An arginine on an exposed β-strand, with a phenylalanine two residues further along, gives this site its character: a positive charge beside a greasy aromatic patch, with more basic residues and a pair of glutamates nearby. The target is bacterial uL24, a protein of the large ribosomal subunit, and the binder is an antibody Fv with one heavy and one light variable domain. Structures and outcomes alike are computed, not measured: a model's prediction settles each verdict, and whether any of these designs binds in reality is unknown.

Target sequence, uL24: MAARIRRGDRVEVISGANKGQRGEVTRVFPDAQRAIVQGVNRVTKHTKPRGMGQPGGIVQEEAAIHLSNLALIDPKTDKRTRVSFRVLDNGSKVRVARATGNLIEG

Starting design, heavy then light: VH: DVQLQESGPGLVKPSQSLSLTCSVTGYSITSADDWNWIRQFPGNKLEWMGYIYAFGIIEYNPSLKNRVSITRDTSKNQFFLKLNSVTAEDTARYYCTRKRYYDEYWGQGTLVTVSA VL: DIVMTQSQKFMSTSVGDRVSITCKASQNVRKSVAWYQQKPGQSPKLLIYSASNRHTGVPDRFTGSGSGTDFTLTINNMKSEDLADYFCQQDYDSTYTFGAGTKLELK

In silico complex, binder last:
Amino acid sequence: MAARIRRGDRVEVISGANKGQRGEVTRVFPDAQRAIVQGVNRVTKHTKPRGMGQPGGIVQEEAAIHLSNLALIDPKTDKRTRVSFRVLDNGSKVRVARATGNLIEG
Amino acid sequence: DVQLQESGPGLVKPSQSLSLTCSVTGYSITSADDWNWIRQFPGNKLEWMGYIYAFGIIEYNPSLKNRVSITRDTSKNQFFLKLNSVTAEDTARYYCTRKRYYDEYWGQGTLVTVSA
Amino acid sequence: DIVMTQSQKFMSTSVGDRVSITCKASQNVRKSVAWYQQKPGQSPKLLIYSASNRHTGVPDRFTGSGSGTDFTLTINNMKSEDLADYFCQQDYDSTYTFGAGTKLELK
Repeated sequence: MAARIRRGDRVEVISGANKGQRGEVTRVFPDAQRAIVQGVNRVTKHTKPRGMGQPGGIVQEEAAIHLSNLALIDPKTDKRTRVSFRVLDNGSKVRVARATGNLIEG
Repeated sequence: DVQLQESGPGLVKPSQSLSLTCSVTGYSITSADDWNWIRQFPGNKLEWMGYIYAFGIIEYNPSLKNRVSITRDTSKNQFFLKLNSVTAEDTARYYCTRKRYYDEYWGQGTLVTVSA
Repeated sequence: DIVMTQSQKFMSTSVGDRVSITCKASQNVRKSVAWYQQKPGQSPKLLIYSASNRHTGVPDRFTGSGSGTDFTLTINNMKSEDLADYFCQQDYDSTYTFGAGTKLELK
């Protein structure tokens, strides 16, 4: 089945603690059905001090979000959209925004 | 520095399971890195088998998905490969690796021969 | 699945030569290609990541180029220590697919 969410897409979180946040998909995990979205679902990691003069700190990472919690943003309308697939004359599949018919590249 | 070492039986009979351990020192296997198993066949072809990632995310090579499993024991800082129903075609050198897009570490590899 | 094709299995070369090894992806992988060097009895070693960036400690005679589907590893001023197997590898779709390798040999 063709992928609904791909690396490089802009997406919006539609449920859970990060609902309403937007970002670019930087990585997709097909088997896990998760993606990393830049700037979204940040978790805090405490780093340990290392020797004299090397204090610890706090770093943040983007944890993966399940794909069912993500909606694609149509780049032309800047609105969340559902995706359908169109088969072109050459047999390739492209994604289209269902409400508008706009092609979604990538 | 990060060091990875593969261990396990060097000879496995057909139809049995191959089980390998990767022991990691110098870094936590719970990190946001790809902790991989990769094998190299006679004739030098490389095949990625799968990885385990942060929060227990696992990805497998689709061609192996029905036979392979990867697990870990974070208290021992080890991760494991199990390959079921092996045949002679699974004879290879098996590596464990830590991969990022700009950096990576490989173990020495361990030879596993599948022979009756 | 993304297939990485190295059409030349063997390449004959001489010390001092400029050598170019090619790799073609079956679909657009942008710049998500790495190159590896492997000498006999050793594990593969990362040379180039993200198509064109040298890994730490790799001599500047190694350069990577390409984007999309066509990728090249170039060795300028080939040295005897550069005789090895070379593999391309994609990581665009969060899986790893390797080319079949190209072996550099002396003429």

Residues are numbered sequentially along each chain, not by an antibody scheme. The arginine is the target's Arg27 and the phenylalanine its Phe29. In the starting model, heavy Asp34 forms a salt bridge with Arg27, while heavy Tyr51, Tyr53 and Ile57 pack on Phe29. Heavy Glu59, Tyr60 and Lys65 hold the neighbouring loop around Asp31. The light chain reaches Arg7 through Ser32 and Tyr92, and Arg27 through Ser94.

The first mutant carries light Asp91Glu, in CDR-L3. Its predicted status is affinity retained from the starting design, which stays the current lead. Asp91 sits near the target's Arg7 with little real contact; Glu91 makes a hydrogen bond to Arg7 through its own backbone, and light Tyr96 gains one to Arg27. The edit keeps the negative charge and only lengthens the side chain, which probably explains why so little changes.

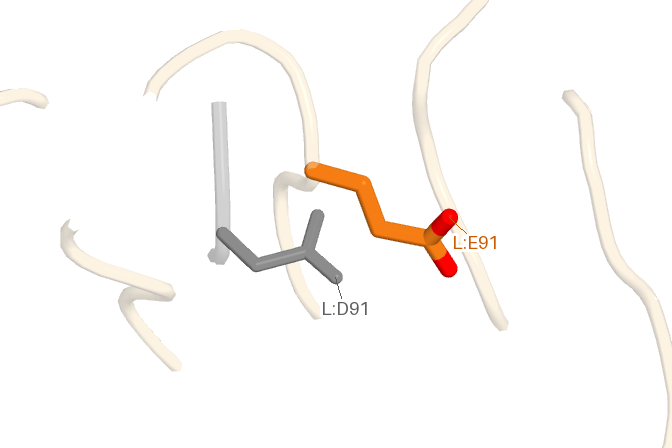
Close-up of light Asp91Glu, with the old side chain in gray and the new one in orange; no target residue, which would be blue, is close enough to be drawn. Each close-up shows one of several predicted models, with close polar atoms joined by dashes; some don't hold up in repeat predictions, and the text doesn't count them.

Next comes heavy Ala32Phe, in CDR-H1. Binding to the target is predicted to be enhanced by it, and the mutant becomes the current lead. Ala32 is too small to do more than graze the target's Glu61. Phe32 packs on Val43, Lys45, Glu61 and Ala63, and elsewhere heavy Arg100 gains a salt bridge with Glu61 while heavy Ile57 reaches the target's Ala32. The likely reason is size: a large nonpolar ring covers surface that a methyl group leaves open.

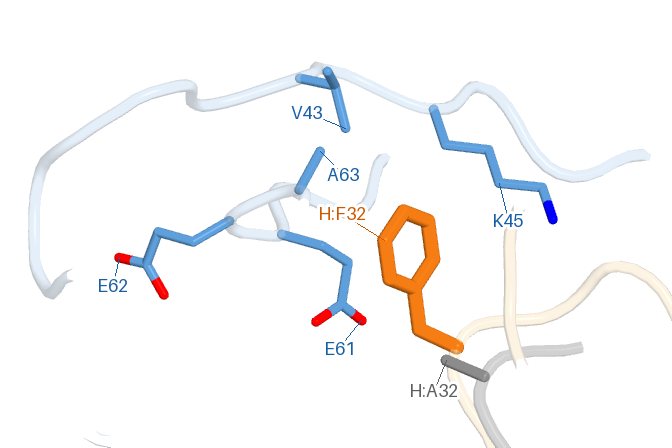
Close-up of heavy Ala32Phe with the target's Val43, Lys45, Glu61, Glu62 and Ala63.

Heavy Ile57Tyr, in CDR-H2, is examined on that lead. The predicted result is a large loss relative to it, so the edit is dropped. Ile57 packs on the target's Phe29, Ala32 and Arg34. The mutant's model is too uncertain to say where Tyr57 goes, so no new contacts can be read. One plausible inference is that the bulkier, more polar tyrosine does not fit the space isoleucine fills.

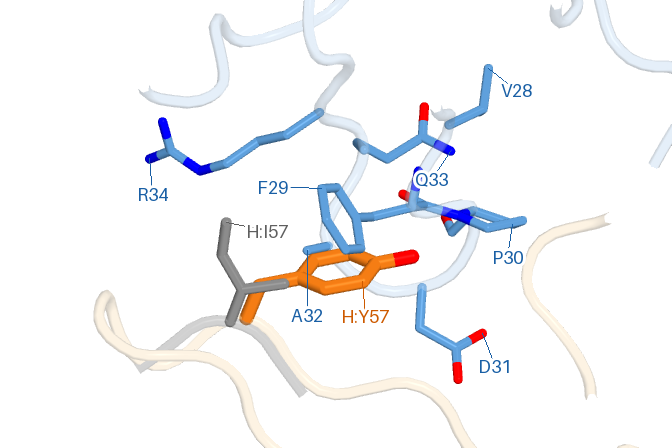
Close-up of heavy Ile57Tyr, laid onto the earlier design's pose, with the target's Val28, Phe29, Pro30, Asp31, Ala32, Gln33 and Arg34.

Heavy Tyr51Phe, also in CDR-H2, removes a single hydroxyl. It likely makes the binder tighter than the current lead, and it is carried forward. Tyr51 hydrogen-bonds to Arg27 and packs on Phe29; Phe51 gives up the hydrogen bond and keeps the packing. Light Ser94 now packs on Phe29 too, and light Tyr96 hydrogen-bonds to Arg27, though heavy Ile57 loses its contact with the target's Ala32. The inference is that a purely nonpolar ring suits Phe29, and that Arg27, still paired with heavy Asp34, can spare the hydroxyl.

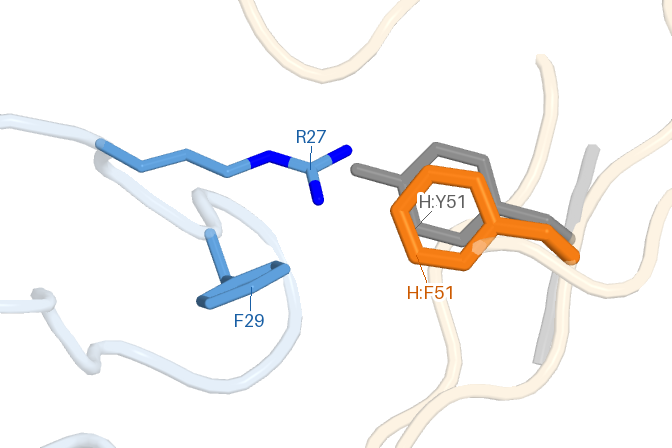
Close-up of heavy Tyr51Phe with the target's Arg27 and Phe29.

Light Ser32Trp puts a large aromatic into CDR-L1. Predicted binding by this mutant resembles that of the current lead, which stays in place. Ser32 hydrogen-bonds to Arg7, whereas Trp32 packs on it. Around the edit, light Arg30 gains a salt bridge with the target's Asp9, and light Asp91 gains both a salt bridge and a backbone hydrogen bond to Arg7. These extra contacts bring no predicted gain, and the model does not show why; perhaps stacking on Arg7 merely replaces the lost hydrogen bond.

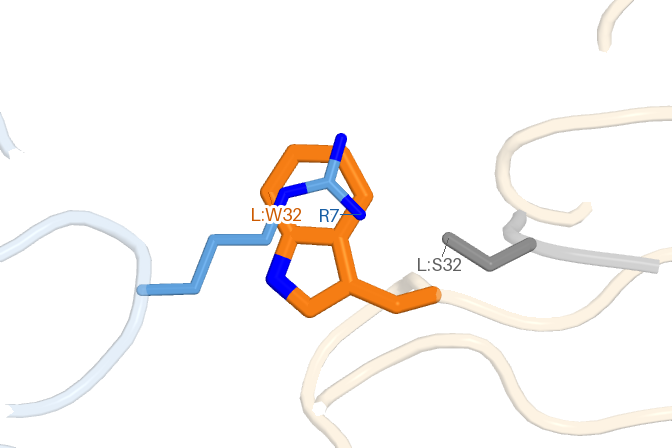
Close-up of light Ser32Trp with the target's Arg7.

Heavy Asp34Tyr, in CDR-H1, changes the residue paired with Arg27. With it, the overall complex is predicted to be far more loosely bound, and the current lead stands. Asp34 makes a salt bridge with Arg27; Tyr34 offers a hydrogen bond and packing on Arg27 and Phe29 instead. Heavy Ile57 and Tyr101 pick up contacts with Ala32 and Glu61, but light Ser94 loses its hydrogen bonds to Arg27 and the backbone of Val28, along with its packing on Phe29. The likeliest reason is charge: a neutral tyrosine cannot replace the acid that answers Arg27.

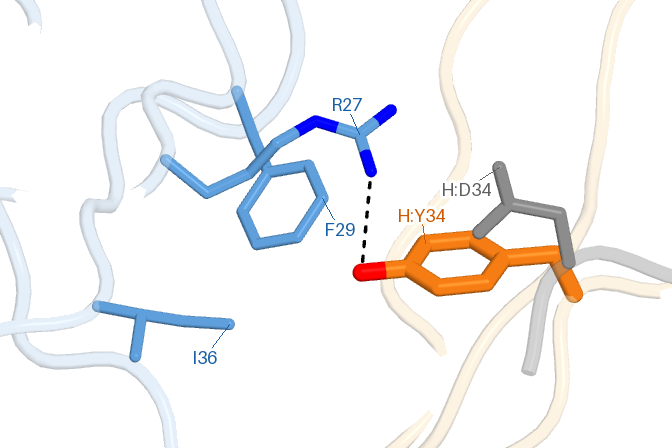
Close-up of heavy Asp34Tyr with the target's Arg27, Phe29 and Ile36.

Heavy Ser28Glu, near the start of CDR-H1, brings an acid towards a basic stretch of the target. Its predicted status is affinity retained, with no change of lead. Ser28 only brushes Arg50. Glu28 packs on Thr47, Lys48 and Arg50, and its side chain hydrogen-bonds to the backbone of Lys48. The charge looks well matched, yet no benefit is predicted; the contacts alone do not explain that.

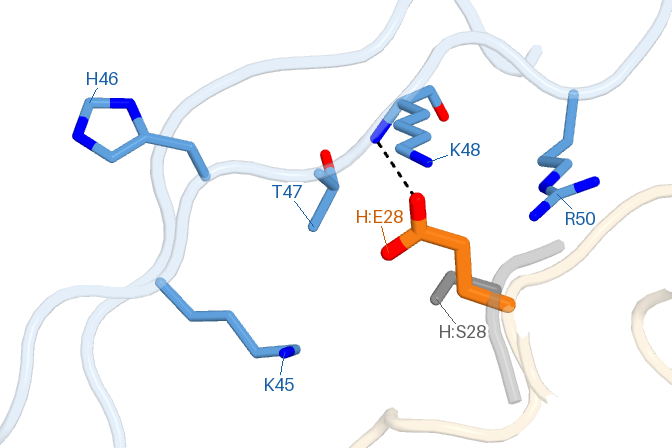
Close-up of heavy Ser28Glu with the target's Lys45, His46, Thr47, Lys48 and Arg50.

Heavy Tyr27Phe is a small edit one position earlier. Binding to the target is predicted to be unaffected by it, and the lead is unchanged. Tyr27 lies at the edge of the interface, touching Arg50 and Gln54 only lightly, and Phe27 is left with a light touch on Arg50. A hydroxyl that makes no hydrogen bond to the target is probably easy to lose.

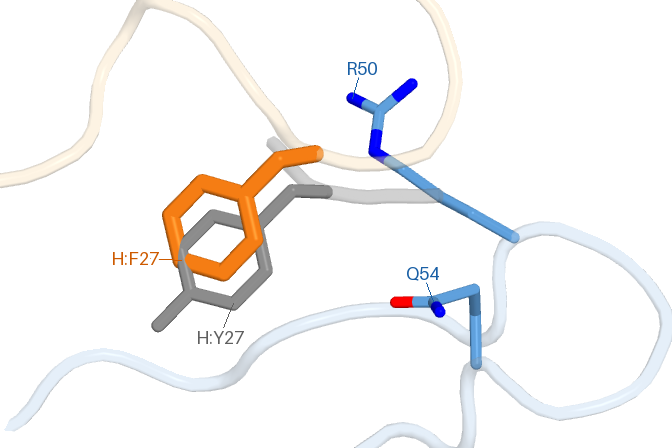
Close-up of heavy Tyr27Phe with the target's Arg50 and Gln54.

Heavy Tyr27Arg tries a positive charge at the same place. The predicted result is parity with the current lead, which is kept. Arg27 of the heavy chain has no lasting contact with the target, while heavy Ile57 regains the target's Ala32. Since the original tyrosine contributes so little here, even a change of charge probably has little to disturb.

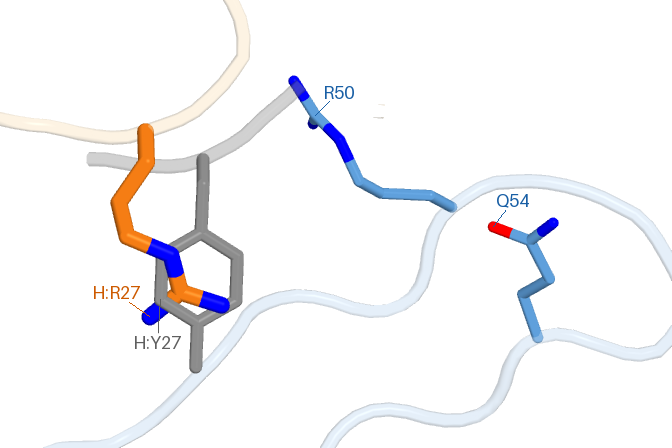
Close-up of heavy Tyr27Arg with the target's Arg50 and Gln54.

Heavy Phe32Arg returns to the ring introduced earlier in CDR-H1. It likely makes a looser binder than the current lead, and it is not kept. Phe32 packs on Val43, Lys45 and Glu61. Arg32 keeps only the packing on Glu61 and adds a salt bridge with Glu62. The new charge pair apparently does not repay the lost nonpolar packing, which would fit a side chain facing Val43 as well as the glutamates.

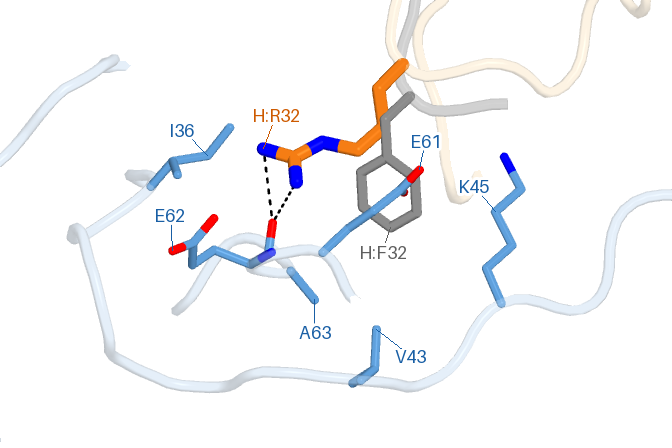
Close-up of heavy Phe32Arg with the target's Ile36, Val43, Lys45, Glu61, Glu62 and Ala63.

The next mutant joins heavy Asp34Tyr to light Ser32Gln. Its predicted binding trails that of the current lead by a wide margin, and neither edit is carried forward. In the lead, Asp34 holds Arg27 by a salt bridge and Ser32 hydrogen-bonds to Arg7; in the mutant, neither new side chain can be placed reliably. Loss of the acid is a reasonable suspect, since Asp34Tyr is also costly alone, but the share due to Ser32Gln stays unknown.

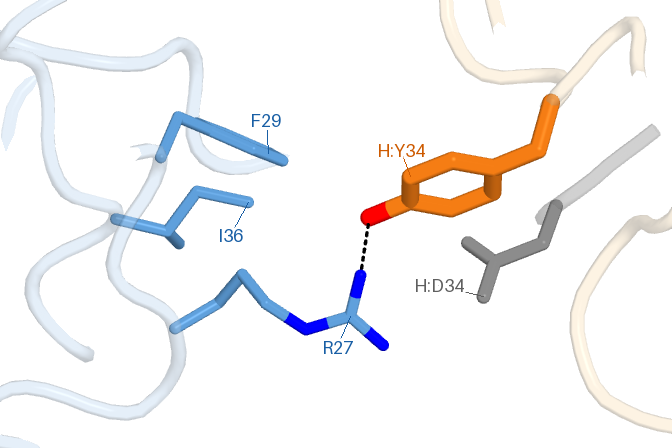
Close-up of heavy Asp34Tyr with the target's Arg27, Phe29 and Ile36.

Heavy Phe55Gly strips a whole side chain from CDR-H2. With it, the overall complex seems just as tightly bound in the prediction, and the lead remains as it was. Phe55 packs on Ala63; Gly55 has no lasting contact, though heavy Ile57 again reaches the target's Ala32. Contact with one small alanine is probably worth little.

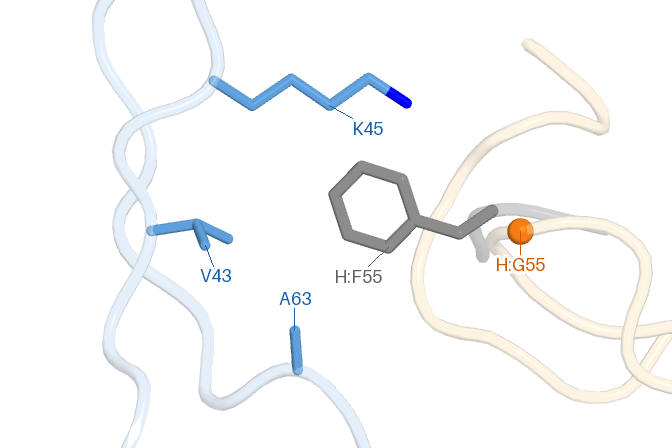
Close-up of heavy Phe55Gly with the target's Val43, Lys45 and Ala63.

Heavy Tyr53Phe and light Ser32Lys are made together. The predicted status is affinity diminished versus the current lead, which is retained. Phe53 packs on Phe29 and Ile36 just as Tyr53 does. Lys32 gives up serine's hydrogen bond to Arg7 and packs against that residue with a like charge close by. Repulsion there is the likelier cause, but the edits are not separated, so Tyr53Phe is not cleared.

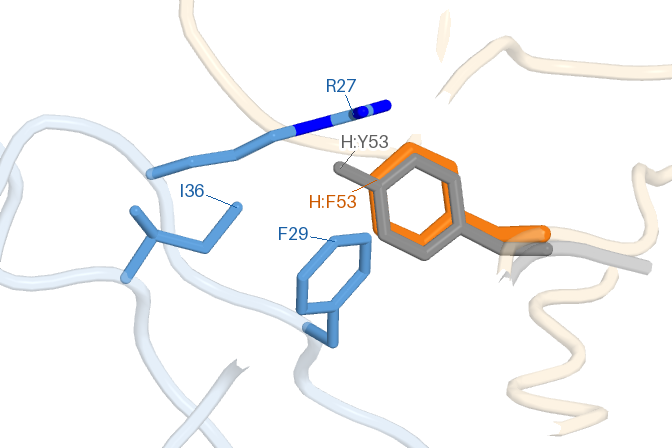
Close-up of heavy Tyr53Phe with the target's Arg27, Phe29 and Ile36.

Heavy Tyr27Leu puts an aliphatic side chain at the edge position. Binding to the target is predicted to be unaffected by it, and the lead does not change. Leu27 loses tyrosine's light touch on Arg50 and Gln54, and heavy Ile57 gains the target's Ala32. As with phenylalanine and arginine, the position seems too peripheral for its chemistry to matter much.

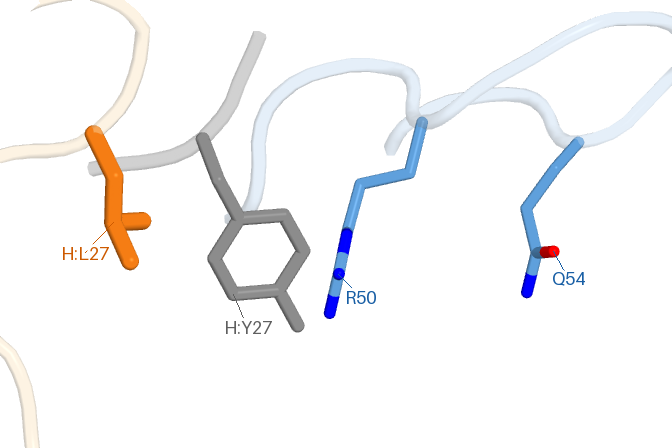
Close-up of heavy Tyr27Leu with the target's Arg50 and Gln54.

Light Tyr92Trp and Ser94Thr change CDR-L3 together. The predicted result is a gain over the current lead, and both edits are carried forward. Tyr92 only grazes Arg7, while Trp92 packs on it and adds a backbone hydrogen bond. Thr94 keeps serine's hydrogen bond to the backbone of Val28, but trades the one to Arg27 and the packing on Phe29 for packing on Pro30. Light Ser32 loses its bond to Arg7, and heavy Ile57 gains the target's Ala32. Trp92's broader aromatic surface may help against Arg7, but the gain belongs to the pair.

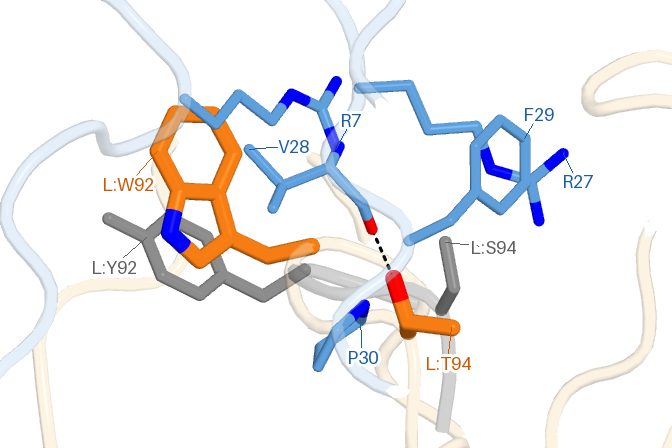
Close-up of light Tyr92Trp and Ser94Thr with the target's Arg7, Arg27, Val28, Phe29 and Pro30.

Heavy Ser31Thr adds one methyl group in CDR-H1. It likely makes the binder neither tighter nor looser than the current lead, which stays. Both serine and threonine merely skim Lys45. So small an addition, with no new contact, probably has little to act on.

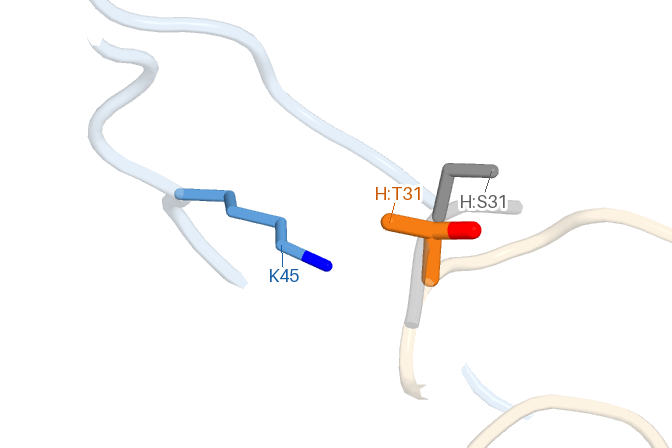
Close-up of heavy Ser31Thr with the target's Lys45.

Heavy Phe32Ile and Phe51Leu swap two aromatic rings for aliphatic side chains. Predicted binding by this mutant falls far behind that of the current lead, and both edits are rejected. Phe32 packs on Val43, Lys45, Glu61 and Ala63, and Phe51 on Arg27 and Phe29; neither replacement has a dependable position in the model. Losing aromatic surface at both places may be the reason, though the blame cannot be divided.

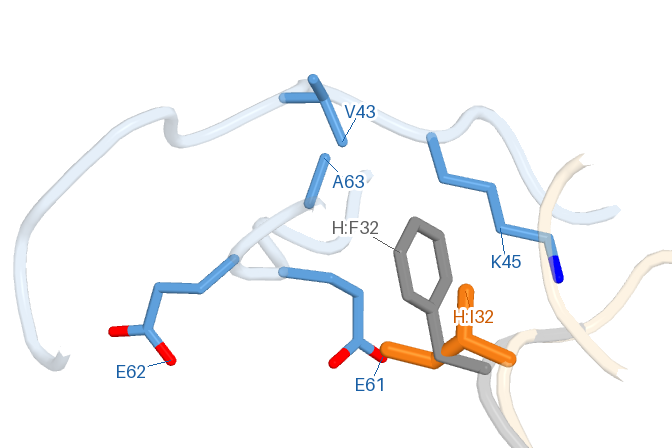
Close-up of heavy Phe32Ile, laid onto the earlier design's pose, with the target's Val43, Lys45, Glu61, Glu62 and Ala63.

The best design overall is therefore the lead carrying heavy Ala32Phe and Tyr51Phe with light Tyr92Trp and Ser94Thr. It is predicted to bind far better than the starting design.

Best design, heavy then light: VH: DVQLQESGPGLVKPSQSLSLTCSVTGYSITSFDDWNWIRQFPGNKLEWMGFIYAFGIIEYNPSLKNRVSITRDTSKNQFFLKLNSVTAEDTARYYCTRKRYYDEYWGQGTLVTVSA VL: DIVMTQSQKFMSTSVGDRVSITCKASQNVRKSVAWYQQKPGQSPKLLIYSASNRHTGVPDRFTGSGSGTDFTLTINNMKSEDLADYFCQQDWDTTYTFGAGTKLELK

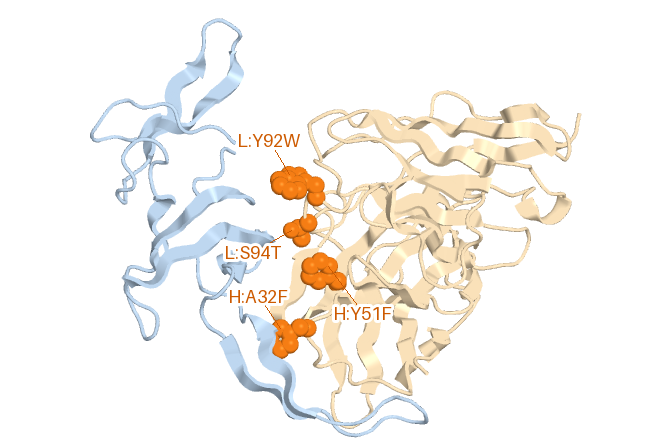
The whole final complex, with the target in pale blue, the binder in pale orange, and the side chains that differ from the start as orange spheres.

What the predictions favor is a binder that answers Arg27 with an acid and covers the nonpolar surface beside it. Heavy position 34 needs its aspartate: tyrosine there is costly even though it still touches Arg27. Heavy position 51 favors phenylalanine over tyrosine against Phe29, and heavy position 32 wants a large aromatic over Val43, Lys45, Glu61 and Ala63. Alanine is too small there and arginine gives up too much packing. The aliphatic versions of 32 and 51 fail badly, but only as a pair. Heavy position 57 should stay isoleucine rather than tyrosine.

On the light chain, Trp92 with Thr94 is favored near Arg7 and Pro30, as a combination. Position 32 accepts serine or tryptophan; a lysine facing Arg7 is best avoided, though its cost was seen only alongside another edit, as was that of glutamine. Heavy positions 27, 28, 31 and 55 tolerate the changes tried, so they offer room for other needs but little expected affinity. New contacts at the rim, even well-matched charges, do not guarantee a predicted gain; the center, around Arg27, Phe29 and Val43, is where side chains matter most.